Mutating an antibody Fv against a PIN domain-containing protein

Target, a PIN domain-containing protein: MRIIIDTSVLIRYFTRDDKVKAEKAKLLLETGKELVIPDAVFPEIEYVLIKTSKASRPEIVKAFKFLTSLHNVSLTKQAREAISIFEKSKLDMADCIIAAYSRKDSLASFDRELLAIKDINPFWQ

Starting Fv, numbered sequentially along each chain: VH: EVQLVQSGAEVKKPGESLKISCKGSGYTFTDYYIGWVRQMPGKGLEWMGIIDPDDSSARYSPSFQGQVTISADKSITTAYLQWSSLKASDTAMYYCARDRTISTNLYWGQGTLVTVSS VL: DIVMTQTPLSSPVTLGQPASISCRSSQSLLLLDTDTGLSWLQQRPGQPPRLLIYDVSKRASGVPDRFSGSGAGTDFTLKISRVEAEDVGVYYCMQGLQSPRTFGGGTKVEIK

Predicted starting complex, target first:
Amino acid sequence: MRIIIDTSVLIRYFTRDDKVKAEKAKLLLETGKELVIPDAVFPEIEYVLIKTSKASRPEIVKAFKFLTSLHNVSLTKQAREAISIFEKSKLDMADCIIAAYSRKDSLASFDRELLAIKDINPFWQ
Amino acid sequence: EVQLVQSGAEVKKPGESLKISCKGSGYTFTDYYIGWVRQMPGKGLEWMGIIDPDDSSARYSPSFQGQVTISADKSITTAYLQWSSLKASDTAMYYCARDRTISTNLYWGQGTLVTVSS
Amino acid sequence: DIVMTQTPLSSPVTLGQPASISCRSSQSLLLLDTDTGLSWLQQRPGQPPRLLIYDVSKRASGVPDRFSGSGAGTDFTLKISRVEAEDVGVYYCMQGLQSPRTFGGGTKVEIK
């Protein structure tokens, strides 16, 4: 059975601000057979960890890489690529996901930082 | 009770093939990973790779990629470690271990001694 | 890969005296506020490894309280408060933050 994991579960796991919920999240990550993390969860994790935990970018990267290493967790190909872009750039995670979706296509954007990502093909010149 | 029972000791010559086994019991076999660990004589422990026995997907540590094959048959709750052509340097004790995705709380098999000599 | 470095390689100890084993990781095992995935294993002569300590300091079932673990980040310690004859063997640390799991090189505890 597939279980969709939302942001709140992962925030409880990473921050342990509620010990009971943190233990439930840990148990789910350890024992769930088919866990799915939707793309939108990653920008939300970034935002919450910065806002509530004052997390640095290296700490957030480590948290994302931990999630990609879990054998029972599925992420989209684009989410995995976006995490790699996030590590190598100063872009927020939402922009990294956009960049990952545009790798083989043209990107229509007014954001100069996003357009400067390696191998981005701008739609407008 | 959780048990991992490994196949018996093997004495082989270089160039021969070998398949050793690890049978799990006392738990739901497909709910856990099985890892394989090498211990060369007088040396430490080396993680070789890990398999999800539910779908038989295996992942290898870089130094073991292409050197061994890890497989599983969930119908008989058994994992395998296999060589197509043994080398003398494969002489070692081999352990299987039951593993989880983020846990380091492992259960270990008793080990299988593999001796490869001319 | 995370490299785990143990010291000392050998720790000869008089019965009843303490032993202390260090483990250092090549990068921090800290993952925000989660439990740190650092374990200690004991391997008695001729036996498979056995879990002693998990999550840095939590004793596994059946492990005597003379074994204690501590540390954070990159530096971890296993202590045996009073070494007994049954404690002879090799001790390994293992990290569970990243795949592949990696072990320290081992520390042999022996009675002198």

All structures and binding outcomes here were computed predictions, not measurements.

1. The first variant carried L:D33Y in CDR-L1 (L: marks the light chain, H: the heavy chain, and target residues have no prefix). The aspartate had rested on T15 and shared a backbone-to-backbone hydrogen bond with F14. Predicted binding strength was lower than for the starting design, which remained the baseline, the best design so far. The variant could not be placed reliably on the target, perhaps because a bulky, rigid ring fitted poorly where the two backbones met.

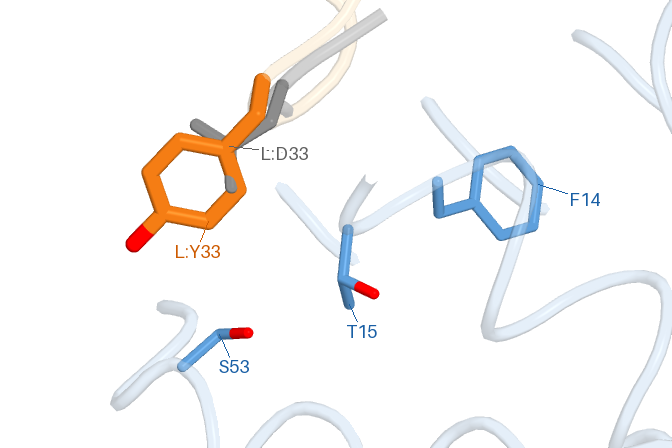
L:D33Y with F14, T15 and S53, showing the old side chain in gray, the new one in orange and target residues in blue. In every panel, a dashed line is a polar contact in that particular model; the text follows the consensus of the predictions, so the two can differ.

2. L:T34G removed the next side chain along the loop, which had packed against Y13 and F14. The Fv was predicted to bind far less tightly, and the baseline stood. No dependable binding pose emerged. Glycine probably left the two aromatic rings less covered and made the loop more flexible.

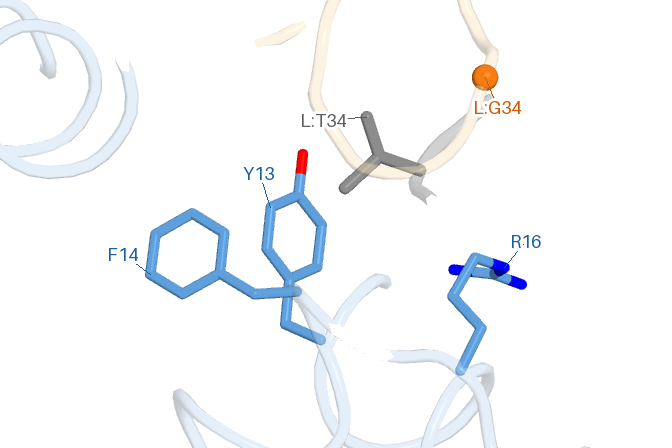
L:T34G with target residues Y13, F14 and R16.

3. H:R100S shortened a CDR-H3 arginine that had lain against E30 and T31. Computed affinity declined sharply, so arginine stayed. The modelled complex was too uncertain to interpret, but serine plausibly lacked the reach and positive charge that suited the acidic E30.

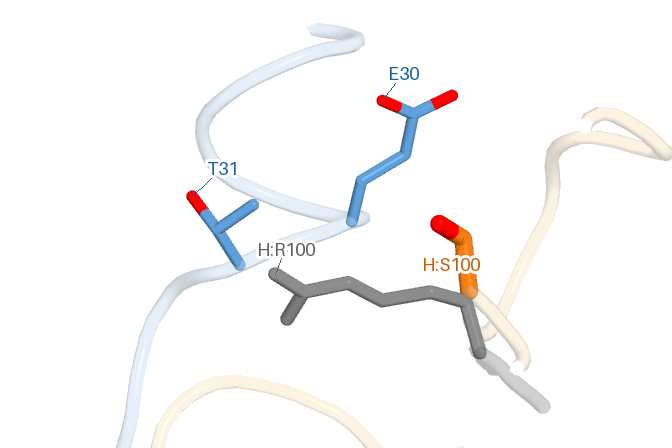
H:R100S with target residues E30 and T31.

4. L:L30Y replaced a CDR-L1 leucine whose backbone had hydrogen-bonded to K62. Modelling suggested that it severely hindered recognition of the target, and it was dropped. The Fv's position became uncertain. Tyrosine has the same backbone atoms, so the old contact alone did not explain the loss, although the ring may have distorted the loop.

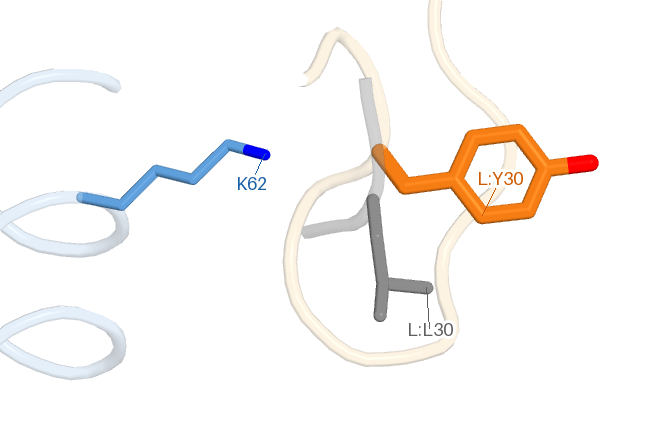
L:L30Y with target residue K62.

5. H:I102D put a carboxylate in CDR-H3, where isoleucine had nestled among Y13, E30, F66 and L70. It was a large setback for predicted binding, and isoleucine was retained. No credible pose was found. Burying a charge in this mostly hydrophobic patch, beside the like-charged E30, was probably too costly.

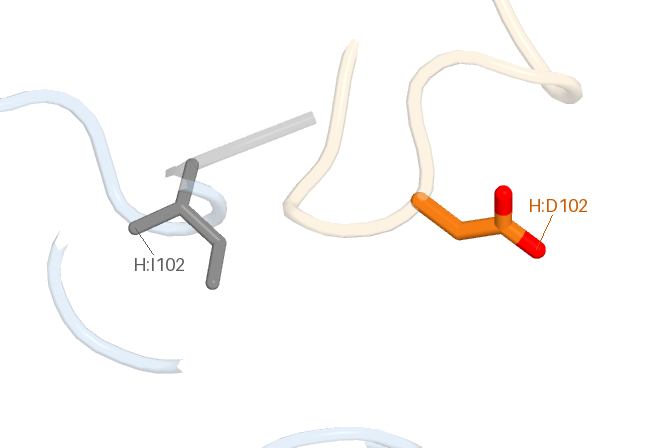
H:I102D, with the baseline binder overlaid on the variant's pose.

6. L:Q98L changed a CDR-L3 glutamine that had made no consistent contact with the target. Predicted binding strength was higher, and this variant became the baseline. The leucine packed against K65 and F66, likely because its nonpolar side chain suited the lysine's hydrocarbon stem and the aromatic ring. Elsewhere, H:I102 reached L29, the H:S103 backbone hydrogen-bonded to E30, and H:R59 came near the similarly charged R80.

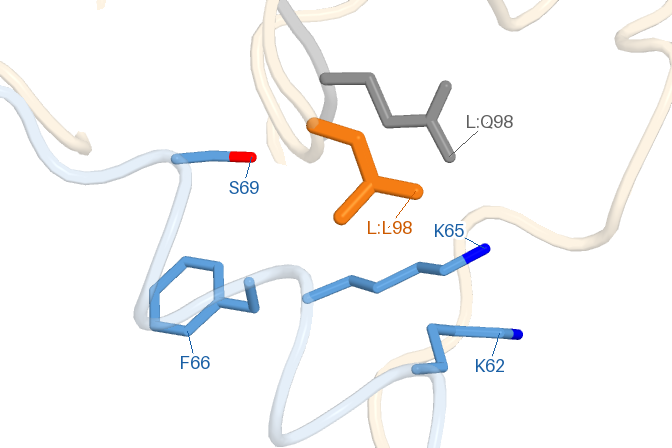
L:Q98L with target residues K62, K65, F66 and S69.

7. H:I50N introduced an amide in CDR-H2, where isoleucine had only grazed H71. The Fv was expected to bind about as tightly as before, so the baseline was unchanged. Asparagine hydrogen-bonded to H71, and H:R100 formed a salt bridge with E30. Meanwhile, L:S99 exchanged one hydrogen bond to S69 for another and lost its packing there. The new polar contacts may only have repaid that loss and the cost of shedding water.

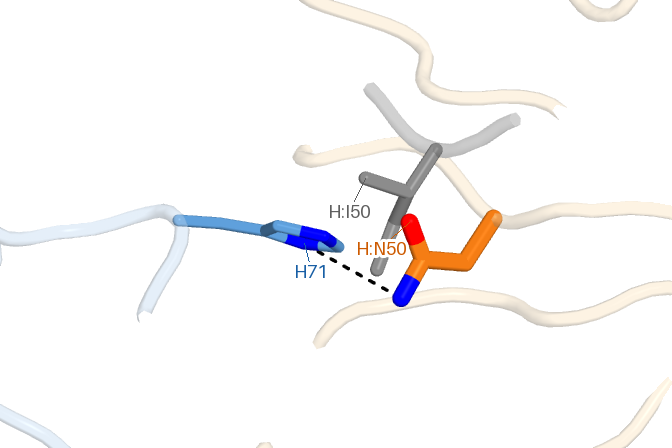
H:I50N with target residue H71.

8. L:D33K reversed the charge of the CDR-L1 aspartate that had touched T15 and bonded to the F14 backbone. Computed affinity improved, and the mutation joined L:Q98L in the baseline. Lysine still lay against T15, although the backbone bond was not seen in this model. No new contact explained the gain. Lysine may have offered more favorable electrostatics than aspartate while bending into a space that tyrosine could not.

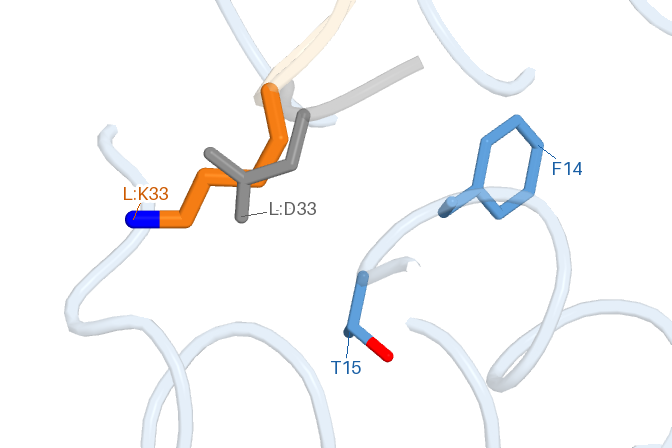
L:D33K with target residues F14 and T15.

9. H:R100G removed the CDR-H3 arginine side chain, which in this baseline leaned on E30. The prediction was poorer recognition of the target, and the mutation was not kept. Glycine made no lasting contact, although H:Y33 gained packing against N72 and hydrogen bonds to the backbones of H71 and N72. As with serine, losing the long, positive side chain beside E30 was the likely cost.

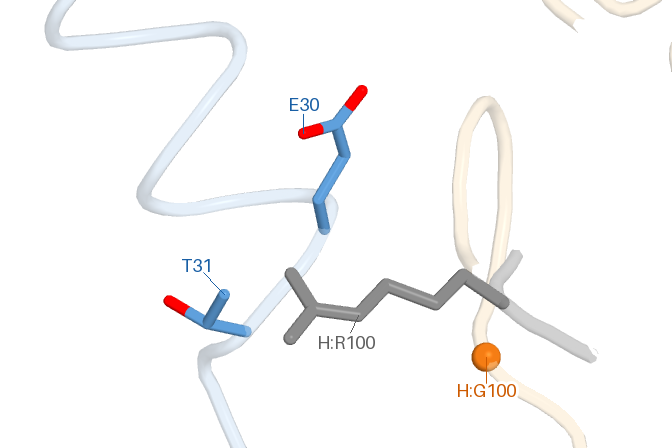
H:R100G with target residues E30 and T31.

10. L:G37F added an aromatic ring in CDR-L1, where glycine had had no stable partner on the target. It was a large improvement for predicted binding and was carried into the baseline. The ring packed against F66, probably filling empty space at the hydrophobic patch. H:D54 also gained a salt bridge with K33, and H:S103 a side-chain hydrogen bond to E30. In exchange, H:T101 lost its bond to the L29 backbone and H:I102 its contact with Y13.

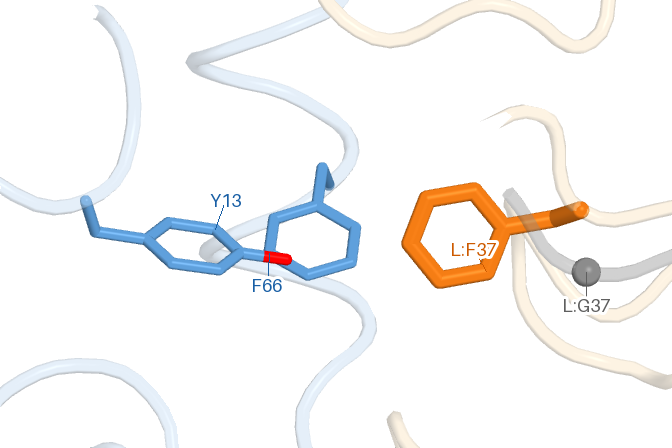
L:G37F with target residues Y13 and F66.

11. L:L98G stripped away the CDR-L3 leucine that had covered K65 and F66. Modelled binding strength fell below the baseline, so leucine stayed. Glycine held no steady contact, and hydrogen bonds from H:R59 to the L70 backbone and from the L:S99 backbone to S69 disappeared. With both glutamine and glycine faring worse than leucine, nonpolar packing seemed to be what mattered here.

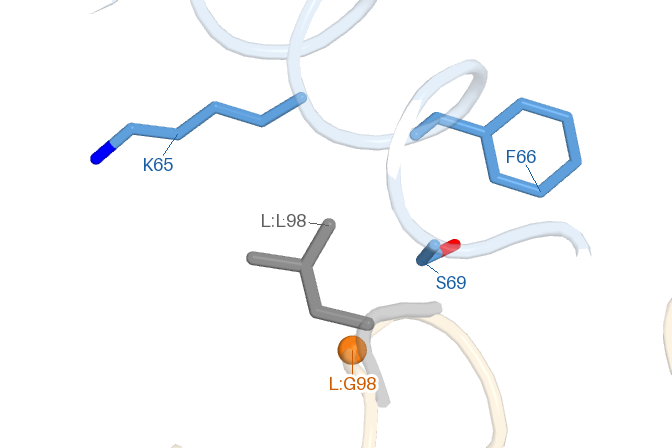
L:L98G with target residues K65, F66 and S69.

12. L:S99G trimmed the neighboring serine, which had touched S69 and hydrogen-bonded to it through its own backbone. The Fv was predicted to bind about as tightly, and the baseline was retained. Glycine merely brushed S69, and H:R100 no longer packed against E30. The serine's contacts apparently added little, and the value of H:R100 may have involved charge or loop shape more than close packing.

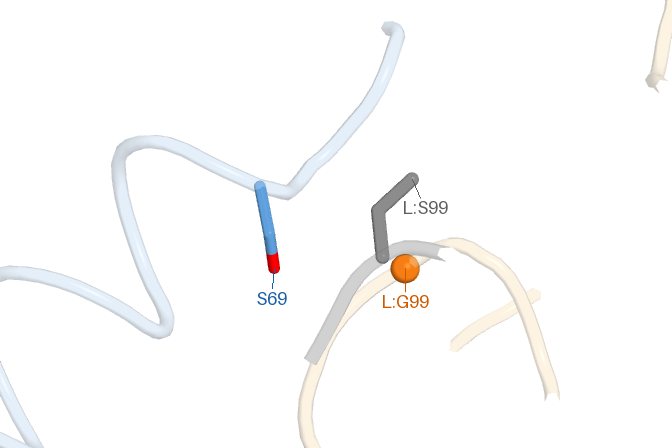
L:S99G with target residue S69.

13. H:R59K exchanged one basic residue for another in CDR-H2. The arginine had hydrogen-bonded to the backbones of T68, S69 and L70, rested on H71 and sat near the positive R80. Computed affinity showed no real departure from the baseline, which stood. Lysine kept only the H71 packing, so relief from repulsion may have offset the lost hydrogen bonds.

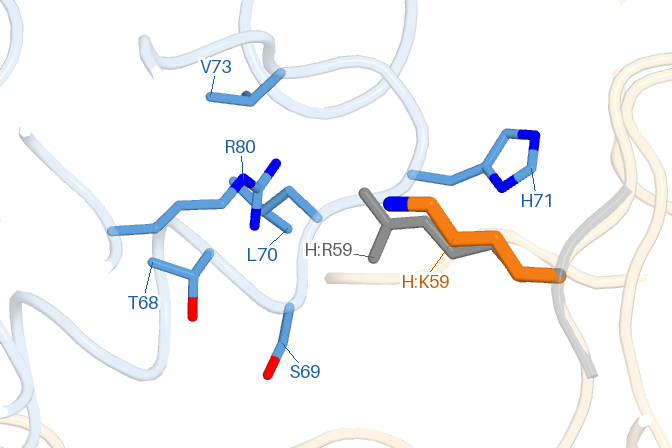
H:R59K with target residues T68, S69, L70, H71, V73 and R80.

14. L:L31Y enlarged a CDR-L1 leucine that had been surrounded by Y13, F14, K62, A63 and F66. Modelling indicated greatly impaired recognition, and leucine was kept. The variant had no trustworthy pose. The site was probably too snug for a longer ring tipped with a polar hydroxyl.

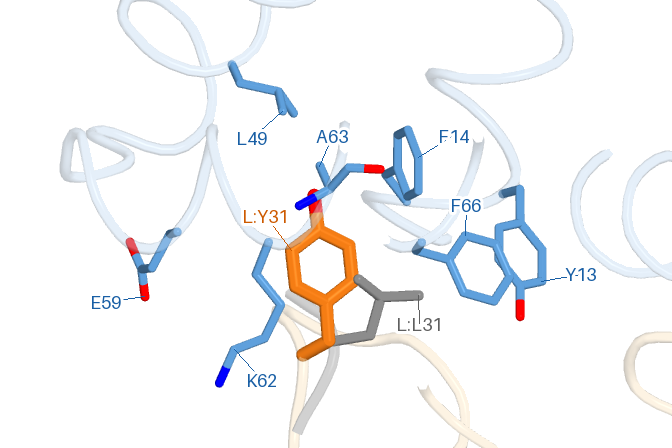
L:L31Y with target residues Y13, F14, L49, E59, K62, A63 and F66.

15. L:S28D placed a negative charge in CDR-L1, where the serine's backbone had hydrogen-bonded to K62. The change was roughly neutral for predicted binding and was not adopted. Aspartate preserved that bond and added a salt bridge with K62. Charged groups interact well with water, so pairing them may have brought little net benefit.

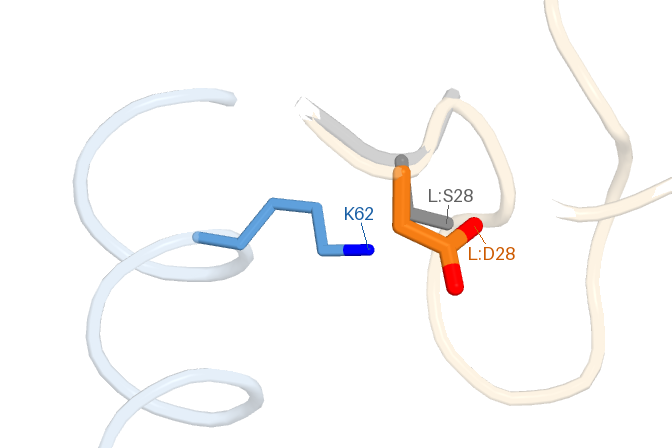
L:S28D with target residue K62.

16. L:T34V swapped a hydroxyl for a methyl group on the CDR-L1 threonine that had contacted Y13 and F14. Predicted binding strength was about level with the baseline, so threonine remained. Valine packed against both rings, although K62 lost its hydrogen bond to L:L30 and its contact with L:L31, and the salt bridge between L:D35 and K26 disappeared. Set beside the glycine variant, this suggested that a small branched side chain mattered more than the hydroxyl.

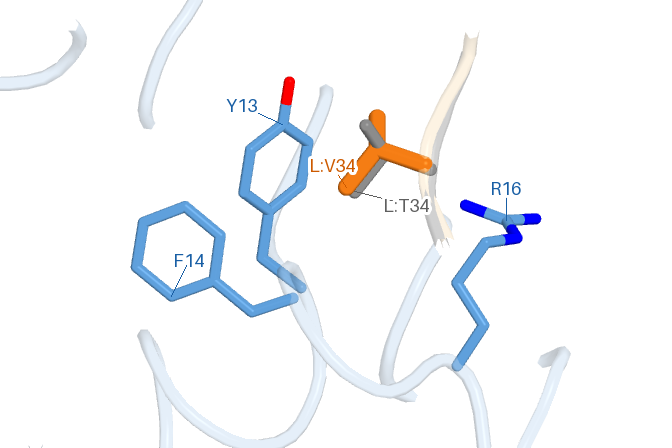
L:T34V with target residues Y13, F14 and R16.

The best design overall was L:D33K+L:G37F+L:Q98L. Its interface was modelled with confidence, and it was predicted to bind far better than the starting Fv.

Final sequence: VH: EVQLVQSGAEVKKPGESLKISCKGSGYTFTDYYIGWVRQMPGKGLEWMGIIDPDDSSARYSPSFQGQVTISADKSITTAYLQWSSLKASDTAMYYCARDRTISTNLYWGQGTLVTVSS VL: DIVMTQTPLSSPVTLGQPASISCRSSQSLLLLKTDTFLSWLQQRPGQPPRLLIYDVSKRASGVPDRFSGSGAGTDFTLKISRVEAEDVGVYYCMQGLLSPRTFGGGTKVEIK

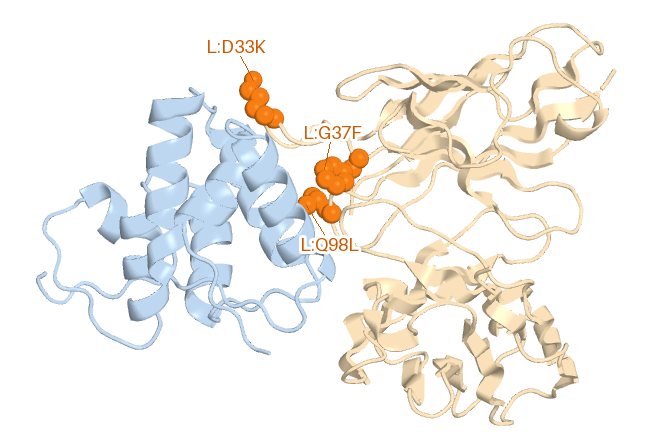
The whole final complex, with the target in pale blue, the binder in pale orange and the side chains that differ from the start as orange spheres.

Against this target, the predictions favored well-fitted hydrophobic coverage of the patch around Y13, F14 and F66. They preferred branched aliphatic side chains at L:L31, H:I102 and L:L98, an aromatic ring at L:F37, and threonine or valine at L:34. Nonpolar bulk paid off at positions near F66 that had previously made no steady contact. Around that core, the models favored lysine at L:33 beside T15 and arginine at H:100 beside E30.

Polar contacts at H:50, H:59, L:28 and L:99 were more negotiable, since gaining or losing hydrogen bonds or a salt bridge there hardly moved predicted binding. The predictions argued against a negative charge at H:102, tyrosine at L:30, L:31 or L:33, and cutting back the side chains at L:34, L:98 or H:100.